# Designing an antibody Fv against coenzyme PQQ synthesis D

A tryptophan sits on a helix beside two asparagines, with a cluster of acidic side chains nearby. This is our site on coenzyme PQQ synthesis D from Thermodesulfobacteriota, whose sequence here may be just one domain of the protein. All structures and binding effects below come from a computer model's assessment of the interface, not from measurement.

Target: MQQPQSKADALCAVPVPMPGIRATVSDQGLVRISHPATLKPWLARLLPASVALPLRTLELDAMGTFVWNNIDGTATVDDLAHQVAEHYSCLPAEAQQAVAMFIRQLGQRGILGLR

Starting Fv: VH: DVQLQESGPSLVKPSQTLSLTCSVTGDSIDRGKWSWIRKFPGNRLEYMGYVTGNGEPYYNPSLKSRISITRDTSKNQYYLDLNSVTTEDTATYYCANLRRGYWGQGTLVTVSA VL: DIVLTQSPATLSVTPGNSVSLSCRASQSIEHRLHWYQQKSHESPRLLIKAANTLVSGIPSRFSGSGSGTDFTLSINSVETEDFGMYFCQQSGRLPYTFGGGTKLEIK

Structure prediction before any mutation:
């Protein structure tokens, strides 16, 4: 995930799902995301482009599920944090940190991009 | 194109439960906030609440325990139940996704003996 | 609840002229105000989101400004298709609320 130059720039970013990401919902209502395993760059150069990487499954907790369900290609990080603070009645700064961390973690897994 | 369509009875008797269905086509309801909004005679709009794609609801406190909003992702539908209605619940009911700007065409529900 | 007060209640205008519609919030909602148009027997149509962002497909004669508590929808060179009701809606605090509306009518 590319680092923003400022906190304001990070809040204006719009998370979007990467192409090919699939999500399902468990019996408990939590989102499960299937995504390709991430390769180190040197290992990726050693494999033919046709090799399919193994899928990994990430199950989100309740807050992560809420955030994921509000990622619609238009909501900024600031919008998502506001929705978390509103829904969970937590401090705005706490919501911003939690959402930013969640977005960073999904970006590191290749699940989300930023626009 | 995404379409939202309300369905249900147009006439409900006082003290009964008003039940409406929103059918969504062209997009999945498994993400986002799926809302119910009503417009009273005289053009006053009231936000009633939402359900998220994973089933978590929010309800306007003005409706207290009378309201329930649920969804069925396998049918791509979500629902409004409003208990113990009175004539003051007469309104046009809309389903909507406000962030995306999607609205149904609205359905008038009259509460009358 | 956050009260949105729209003024004027009715605004009469000759096509070709420009108008401004006001929405005032009872407490700060930052930029989280949205403008809708609703014509008779139609559902609301989102025009402006987040105070000043024009929605795709909406004519550029529409614009929004303001933040905090004081917001304005401007229509530059009103056309006959623009007559109808206009509502503001806030998403800064639950429950979301709507303004009472401004009727834009032909003079």
């Amino acid at each position: 995930m590319q680092q923003p130059q400022s906190k304001a720039d990070a809040l204006c970013a719009v998370p979007v799902p990467m192409p090919g990401i699939r999500a399902t919902v468990s019996d408990q209502g939590l989102v499960r995301i299937s995504h390709p395993a991430t390769l180190k760059p040197w290992l990726a150069r050693l494999l033919p482009a046709s090799v399919a990487l193994p899928l990994r499954t990430l199950e989100l907790d309740a807050m992560g599920t809420f955030v994921w369900n509000n990622i619609d290609g238009t909501a900024t990080v600031d919008d998502l944090a506001h929705q978390v603070a509103e829904h969970y009645s937590c401090l705005p700064a706490e919501a911003q940190q939690a959402v930013a961390m969640f977005i960073r973690q999904l970006g590191q897994r290749g699940i989300l991009g930023l626009r | 194109d995404v379409q939202l369509q309300e369905s249900g009875p147009s006439l409900v008797k006082p003290s009964q439960t008003l039940s409406l269905t929103c059918s969504v086509t062209g997009d999945s309801i498994d993400r986002g906030k799926w809302s119910w909004i009503r417009k009273f005679p005289g053009n006053r709009l009231e936000y009633m609440g939402y359900v998220t794609g994973n089933g978590e609801p929010y309800y306007n406190p003005s409706l207290k325990s009378r309201i329930s909003i649920t969804r069925d992702t396998s049918k791509n539908q979500y629902y409004l139940d409003l208990n113990s209605v009175t004539t003051e619940d007469t309104a046009t009911y809309y389903c909507a996704n406000l962030r995306r700007g999607y609205w149904g065409q609205g359905t008038l529900v009259t509460v009358s003996a | 609840d956050i009260v949105l007060t729209q003024s004027p209640a009715t605004l009469s205008v000759t096509p070709g002229n420009s108008v401004s519609l006001s929405c005032r919030a009872s407490q700060s909602i930052e930029h989280r105000l949205h403008w809708y148009q609703q014509k008779s027997h139609e559902s609301p149509r989102l025009l402006i989101k987040a105070a000043n962002t024009l929605v795709s497909g909406i004519p550029s004669r529409f614009s929004g400004s303001g933040s905090g508590t004081d917001f304005t929808l401007s229509i530059n060179s009103v056309e006959t298709e623009d007559f109808g009701m206009y509502f503001c809606q806030q998403s800064g605090r639950l429950p979301y609320t709507f303004g009472g509306g401004t009727k834009l009518e032909i003079k």

Binder residues are marked HC (heavy chain) or LC (light chain), and unmarked residues belong to the target. Numbering is sequential along each chain. Each trial mutates the template, the best design so far.

At the start, CDR-H1 meets Trp68 and Asn69, while CDR-L3 lies along His82 and Glu86. HC Arg99 forms a salt bridge with Asp79, and LC Arg32 pairs with both Asp78 and Asp79.

## CDR-H2 and CDR-H3

What happens if we mutate HC threonine 52 to leucine, in CDR-H2?

Prediction: The modelled interaction gets stronger. Threonine has no steady partner, whereas leucine rests against Phe66 and Asn69, probably because its longer nonpolar side chain can reach the aromatic ring. Elsewhere, HC Arg99 gains a salt bridge with Asp72 and contact with Thr74, while LC Ser91 loses its backbone hydrogen bond to His82. This design becomes the template.

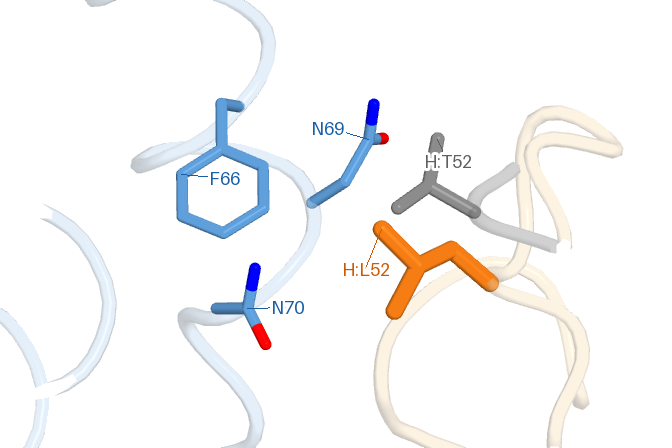
HC threonine 52 to leucine beside Phe66, Asn69 and Asn70, with the old side chain gray, the new one orange and target residues blue. In every panel, a dashed line is a polar contact in that particular model; the text goes by what most predictions agree on, which may be fewer bonds.

How does HC arginine 100 to glutamine fare in CDR-H3?

Prediction: It is disfavored by the calculation. Arginine leans on Thr74, while glutamine lies against Asp72 and hydrogen-bonds to its backbone, and HC Arg99 also settles against Asp72. These gains may not repay the loss of positive charge near an acidic patch, so we keep the template.

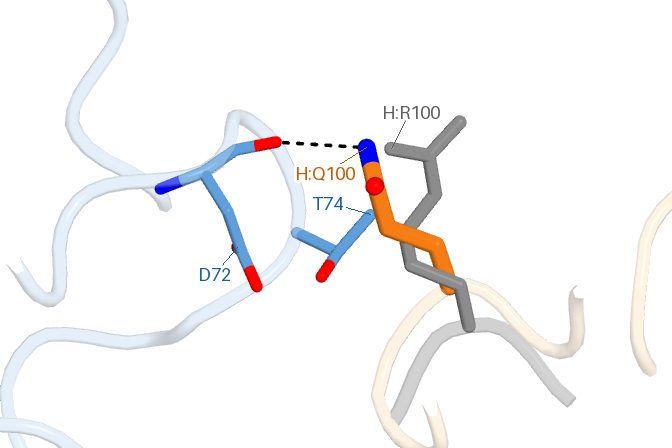
HC arginine 100 to glutamine, with Asp72 and Thr74.

## CDR-L3 and CDR-H1

What do you expect from LC arginine 93 to tyrosine, in CDR-L3?

Prediction: The variant is a far poorer predicted binder. Arginine only grazes Glu86, yet with tyrosine the Fv cannot be placed reliably on the target. So light a contact does not explain so large an effect.

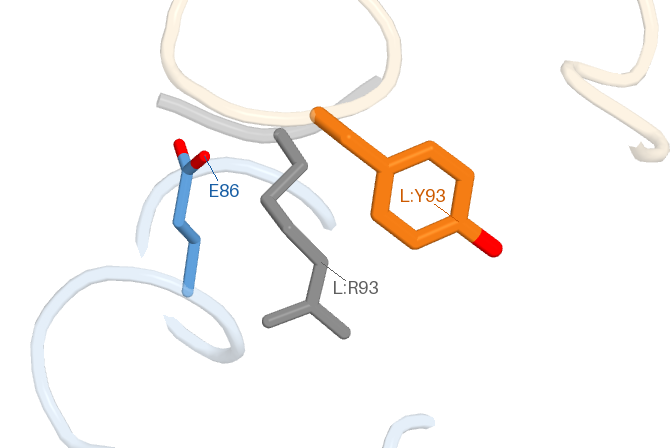
LC arginine 93 to tyrosine, with Glu86.

And HC arginine 31 to isoleucine, in CDR-H1?

Prediction: Modelled binding weakens greatly. Arginine lies against Pro17 and Trp68 and hydrogen-bonds to the Ile71 backbone, while the isoleucine variant has no dependable binding position. A short hydrocarbon side chain presumably cannot replace that combination of reach and hydrogen bonding.

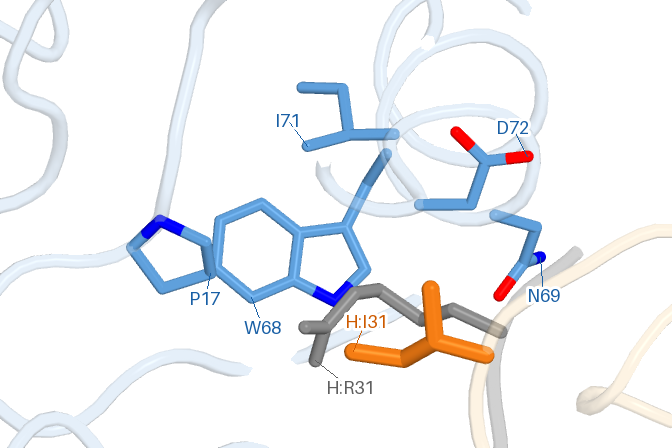
HC arginine 31 to isoleucine, laid onto the template's pose, with Pro17, Trp68 and Ile71.

In the same loop, what does HC lysine 33 to arginine do?

Prediction: It is predicted to strengthen binding greatly. Lysine hydrogen-bonds to Gln83, whereas arginine rests against Gln83 and hydrogen-bonds to Asn70. Both are positive, so the difference may lie in arginine's longer reach and broad, hydrogen-donating tip. HC Asn54 also gains contact with Val25 and a hydrogen bond to the Gly29 backbone. The mutation joins HC Leu52 in the template.

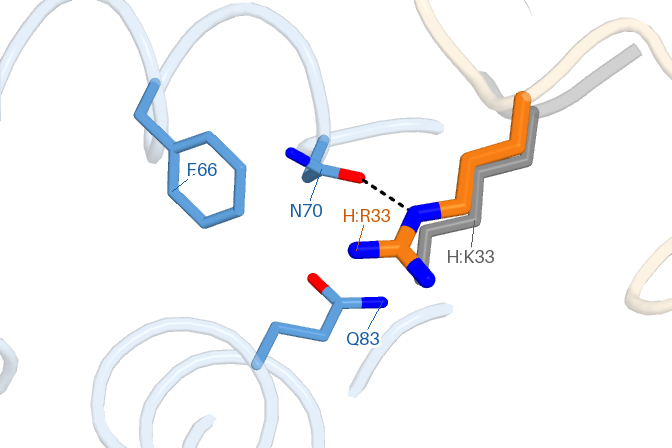
HC lysine 33 to arginine, with Phe66, Asn70 and Gln83.

What if we now take HC arginine 33 to leucine?

Prediction: This design underperforms in silico. Leucine merely brushes Asn70 and Gln83, and its side chain cannot hydrogen-bond. HC Arg99 bonds to the Asn70 backbone but gives up Thr74 and its salt bridge with Asp79. New links from LC His31 to Asp78 and from LC Arg93 to Glu86 apparently do not compensate.

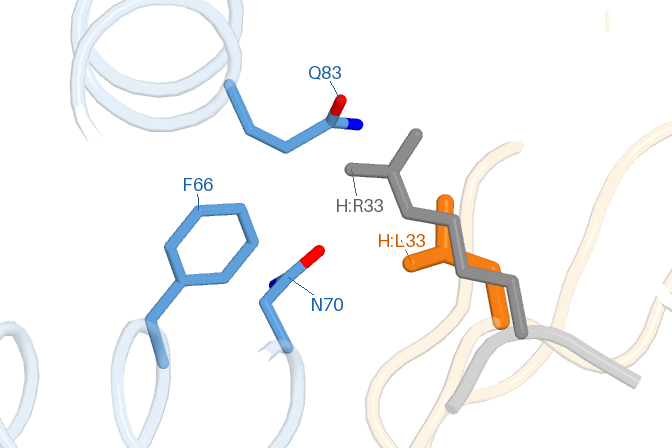
HC arginine 33 to leucine, with Phe66, Asn70 and Gln83.

Back in CDR-L3, what comes of LC serine 91 to valine?

Prediction: The calculation strongly disfavors it. Both residues make only marginal contact with His82, so the contacts leave this result unexplained.

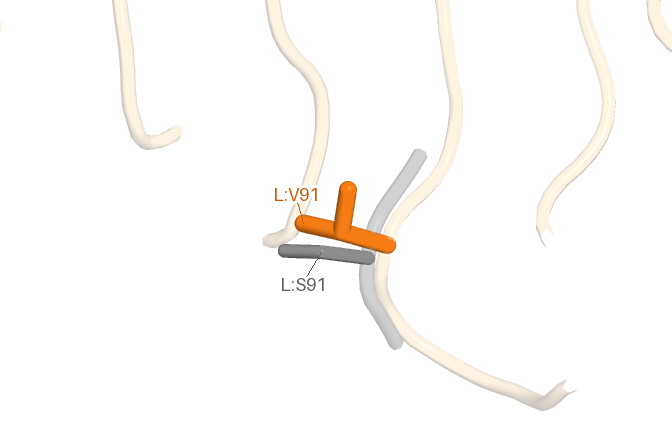
LC serine 91 to valine, with no target residue close enough to draw.

How about HC arginine 33 to isoleucine?

Prediction: The modelled interaction gets much weaker. Isoleucine sits against Asn70 but lacks arginine's hydrogen bond and its contact with Gln83. HC Asn54 loses Val25 and Gly29, and HC Arg99 fits less closely against Asp79. New hydrogen bonds appear elsewhere, including LC Tyr96 to Gln83, but as with leucine, they seem a poor exchange for arginine's own.

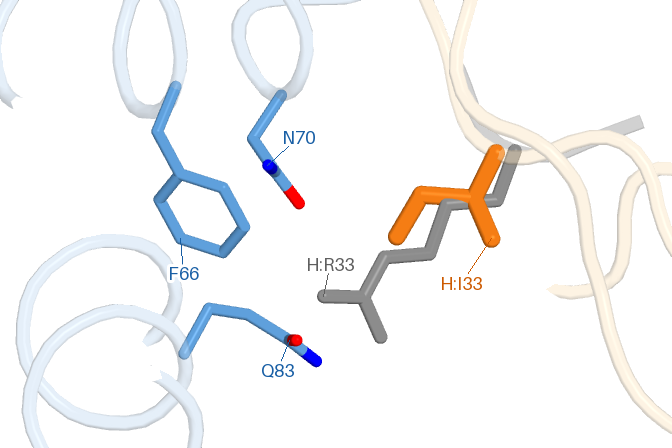
HC arginine 33 to isoleucine, with Phe66, Asn70 and Gln83.

What follows from LC arginine 93 to glutamine, which is polar but neutral?

Prediction: Predicted binding falls sharply. The template's faint contact with Glu86 gives way to a complex of uncertain arrangement, suggesting that polarity alone cannot stand in for arginine.

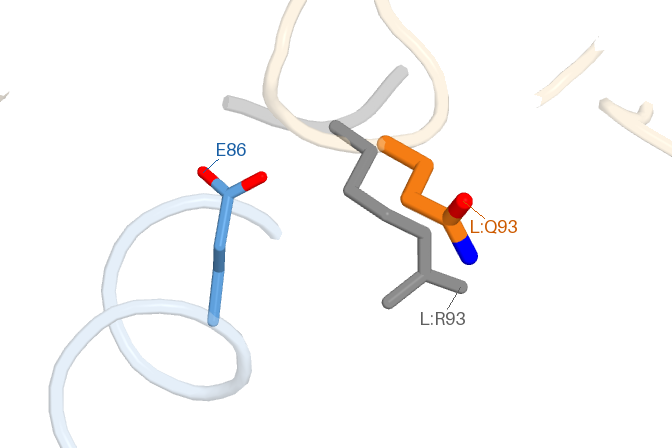
LC arginine 93 to glutamine, with Glu86.

## Around Asn69

What is the effect of changing HC leucine 52 to isoleucine, its isomer?

Prediction: Isoleucine underperforms by a wide margin in silico. It keeps Asn69 but loses Phe66, and HC Arg31 slips off Pro17. Branching nearer the backbone may leave too little bulk where the aromatic ring lies.

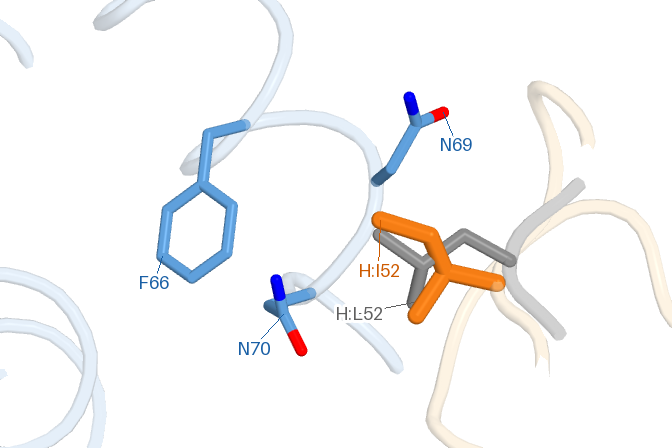
HC leucine 52 to isoleucine, with Phe66, Asn69 and Asn70.

What about HC glycine 32 to phenylalanine, in CDR-H1?

Prediction: It is predicted to weaken binding greatly. The backbone hydrogen bond with Asn69 survives, and the ring adds contacts with Ile71 and Asp72. However, HC Arg31 no longer nestles against Pro17 and Ile71, and HC Leu52 loses Asn69. The ring probably makes its contacts by displacing its neighbors.

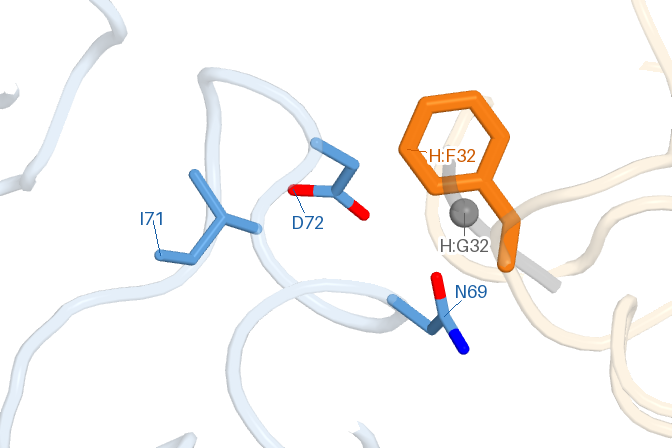
HC glycine 32 to phenylalanine, with Asn69, Ile71 and Asp72.

## The His82 helix and Phe66

What happens with LC glycine 92 to serine, in CDR-L3?

Prediction: Modelled binding is about the same. Serine keeps glycine's hydrogen bond to His82, which uses the binder's backbone and needs no particular side chain. The template retains glycine.

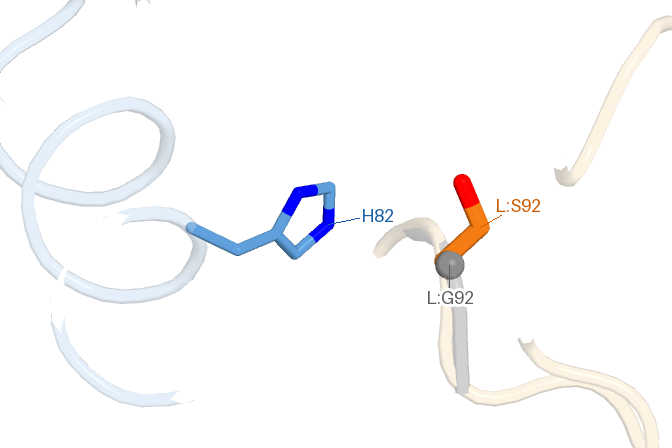
LC glycine 92 to serine, with His82.

And LC glycine 92 to proline?

Prediction: We get a much poorer predicted binder. Proline loses the hydrogen bond and only skims His82 and Glu86, perhaps because its ring restricts the backbone's shape. Farther away, HC Arg31 loses Pro17, and HC Asn54 loses Val25 and Gly29.

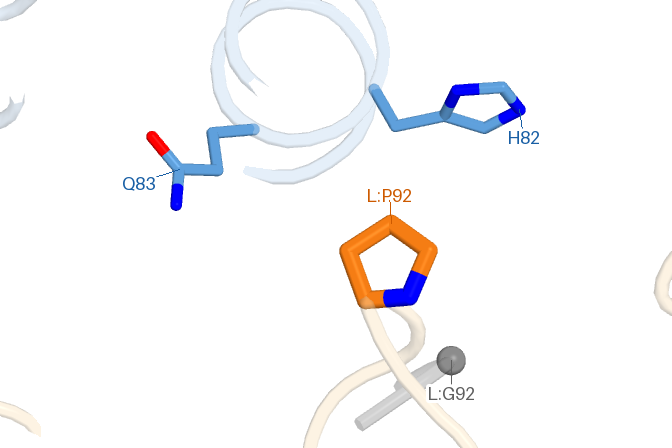
LC glycine 92 to proline, with His82 and Gln83.

Where would you place LC glycine 92 to threonine?

Prediction: It runs about level with the template in silico and is not adopted. The backbone bond to His82 persists, and HC Arg100 gains a hydrogen bond to the Asp72 backbone. Backbone geometry seems to matter more here than side-chain size.

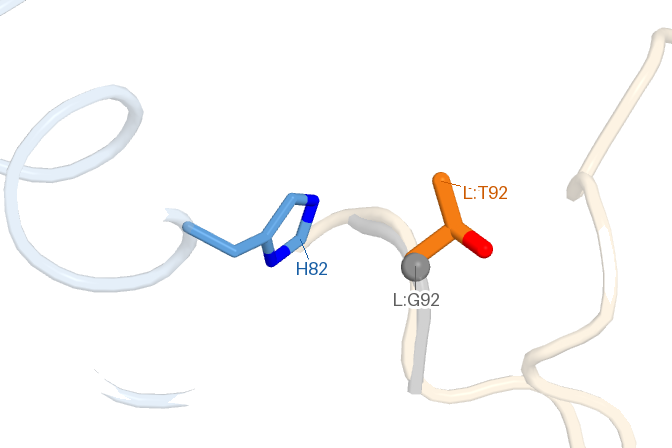
LC glycine 92 to threonine, with His82.

In CDR-H2, what does shortening HC glutamate 56 to aspartate do?

Prediction: The calculation has no clear preference. Glutamate is just within reach of Phe66 and His87, and aspartate has no lasting contact, so there is probably little to lose. Glutamate stays.

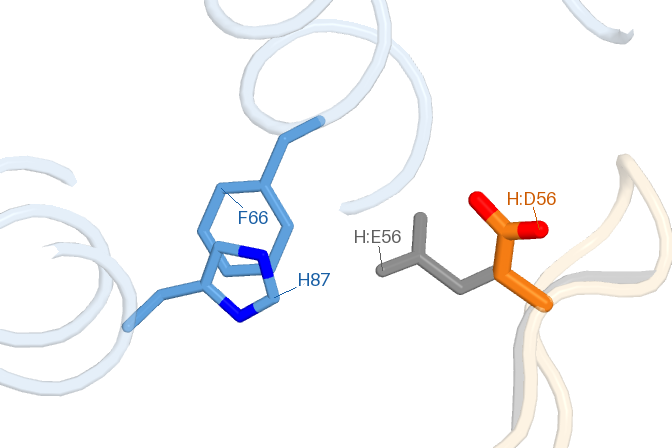
HC glutamate 56 to aspartate, with Phe66 and His87.

How does LC arginine 93 to asparagine fare?

Prediction: The modelled interaction becomes far weaker. With this short amide replacing the arginine near Glu86, no trustworthy arrangement of the complex emerges.

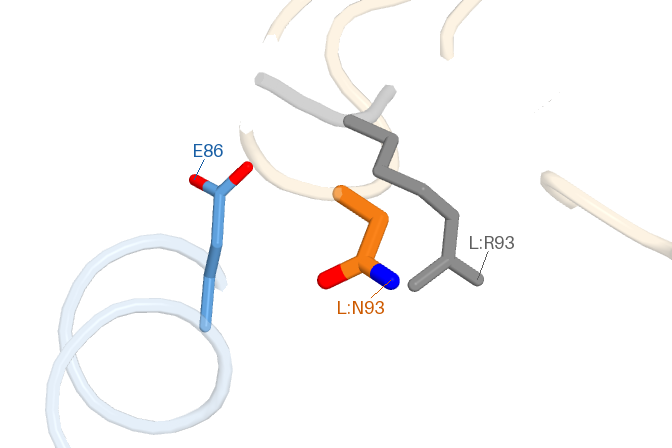
LC arginine 93 to asparagine, with Glu86.

What of LC arginine 93 to serine?

Prediction: Serine is heavily disfavored by the calculation, and the Fv's placement is again uncertain. Every replacement tried here, large or small, removes a positive charge near Glu86. Electrostatic attraction is therefore a plausible explanation, though arginine's slight contact cannot establish it.

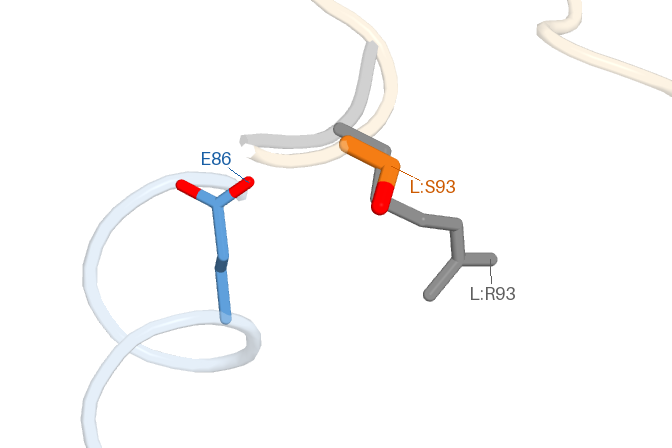
LC arginine 93 to serine, with Glu86.

What happens when we mutate HC leucine 52 to tyrosine?

Prediction: Binding is predicted to be much weaker. Tyrosine contacts Asn69 and Asn70 but misses Phe66. It hydrogen-bonds to Asn70 while HC Arg33 loses its own bond there, which suggests competition for one partner. HC Arg31 also loses Pro17, and HC Asn54 loses Val25.

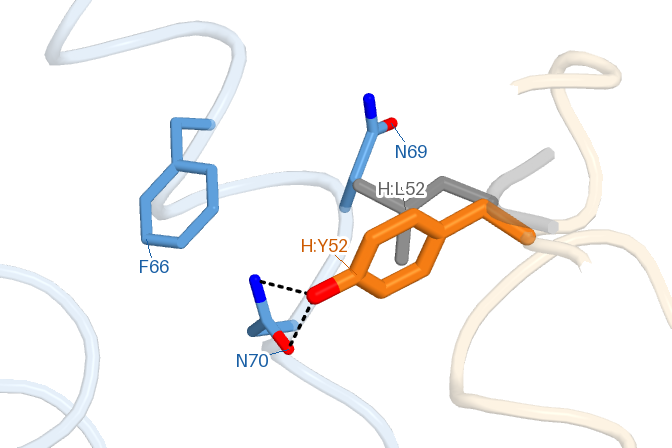
HC leucine 52 to tyrosine, with Phe66, Asn69 and Asn70.

## The whole interface

The best design combines HC threonine 52 to leucine with HC lysine 33 to arginine. It is a far better predicted binder than the starting Fv, and its interface is modelled with confidence.

Final Fv: VH: DVQLQESGPSLVKPSQTLSLTCSVTGDSIDRGRWSWIRKFPGNRLEYMGYVLGNGEPYYNPSLKSRISITRDTSKNQYYLDLNSVTTEDTATYYCANLRRGYWGQGTLVTVSA VL: DIVLTQSPATLSVTPGNSVSLSCRASQSIEHRLHWYQQKSHESPRLLIKAANTLVSGIPSRFSGSGSGTDFTLSINSVETEDFGMYFCQQSGRLPYTFGGGTKLEIK

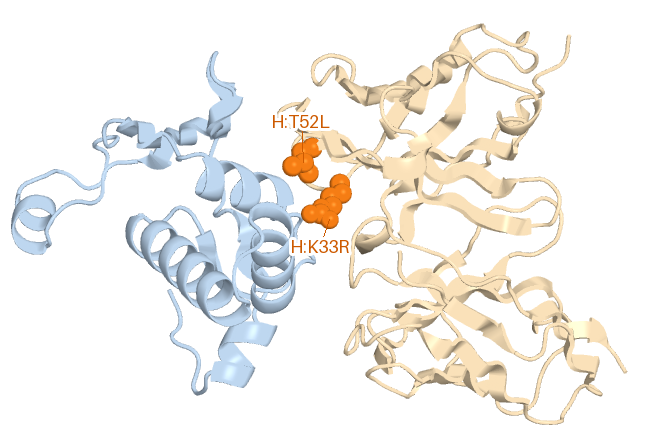
The final complex, with the target pale blue, the binder pale orange and the side chains that differ from the start as orange spheres.

So what does this target want? Along the Trp68 helix, the predictions favor HC Arg31 against the tryptophan, HC Arg33 spanning Asn70 and Gln83, and nonpolar HC Leu52 against Phe66. They prefer tiny HC Gly32 to a bulky ring. HC Asn54, itself never mutated, adds contacts with Val25, Gly29 and Asn69.

Near the acidic residues, the predictions favor keeping positive charge at HC Arg100 and LC Arg93. The modelled salt bridges come from HC Arg99 and LC Arg32, though no trial tests either. CDR-L3 holds His82 and Glu86 through the backbones of LC Gly92 and LC Leu94. Serine or threonine is tolerated at LC 92, as is aspartate at HC 56.

The calculations discourage proline at LC 92, valine at LC 91, the aliphatic replacements tried at HC 31 and HC 33, and side chains at HC 52 that miss Phe66. They also warn against adding a contact at the expense of those its neighbors already make.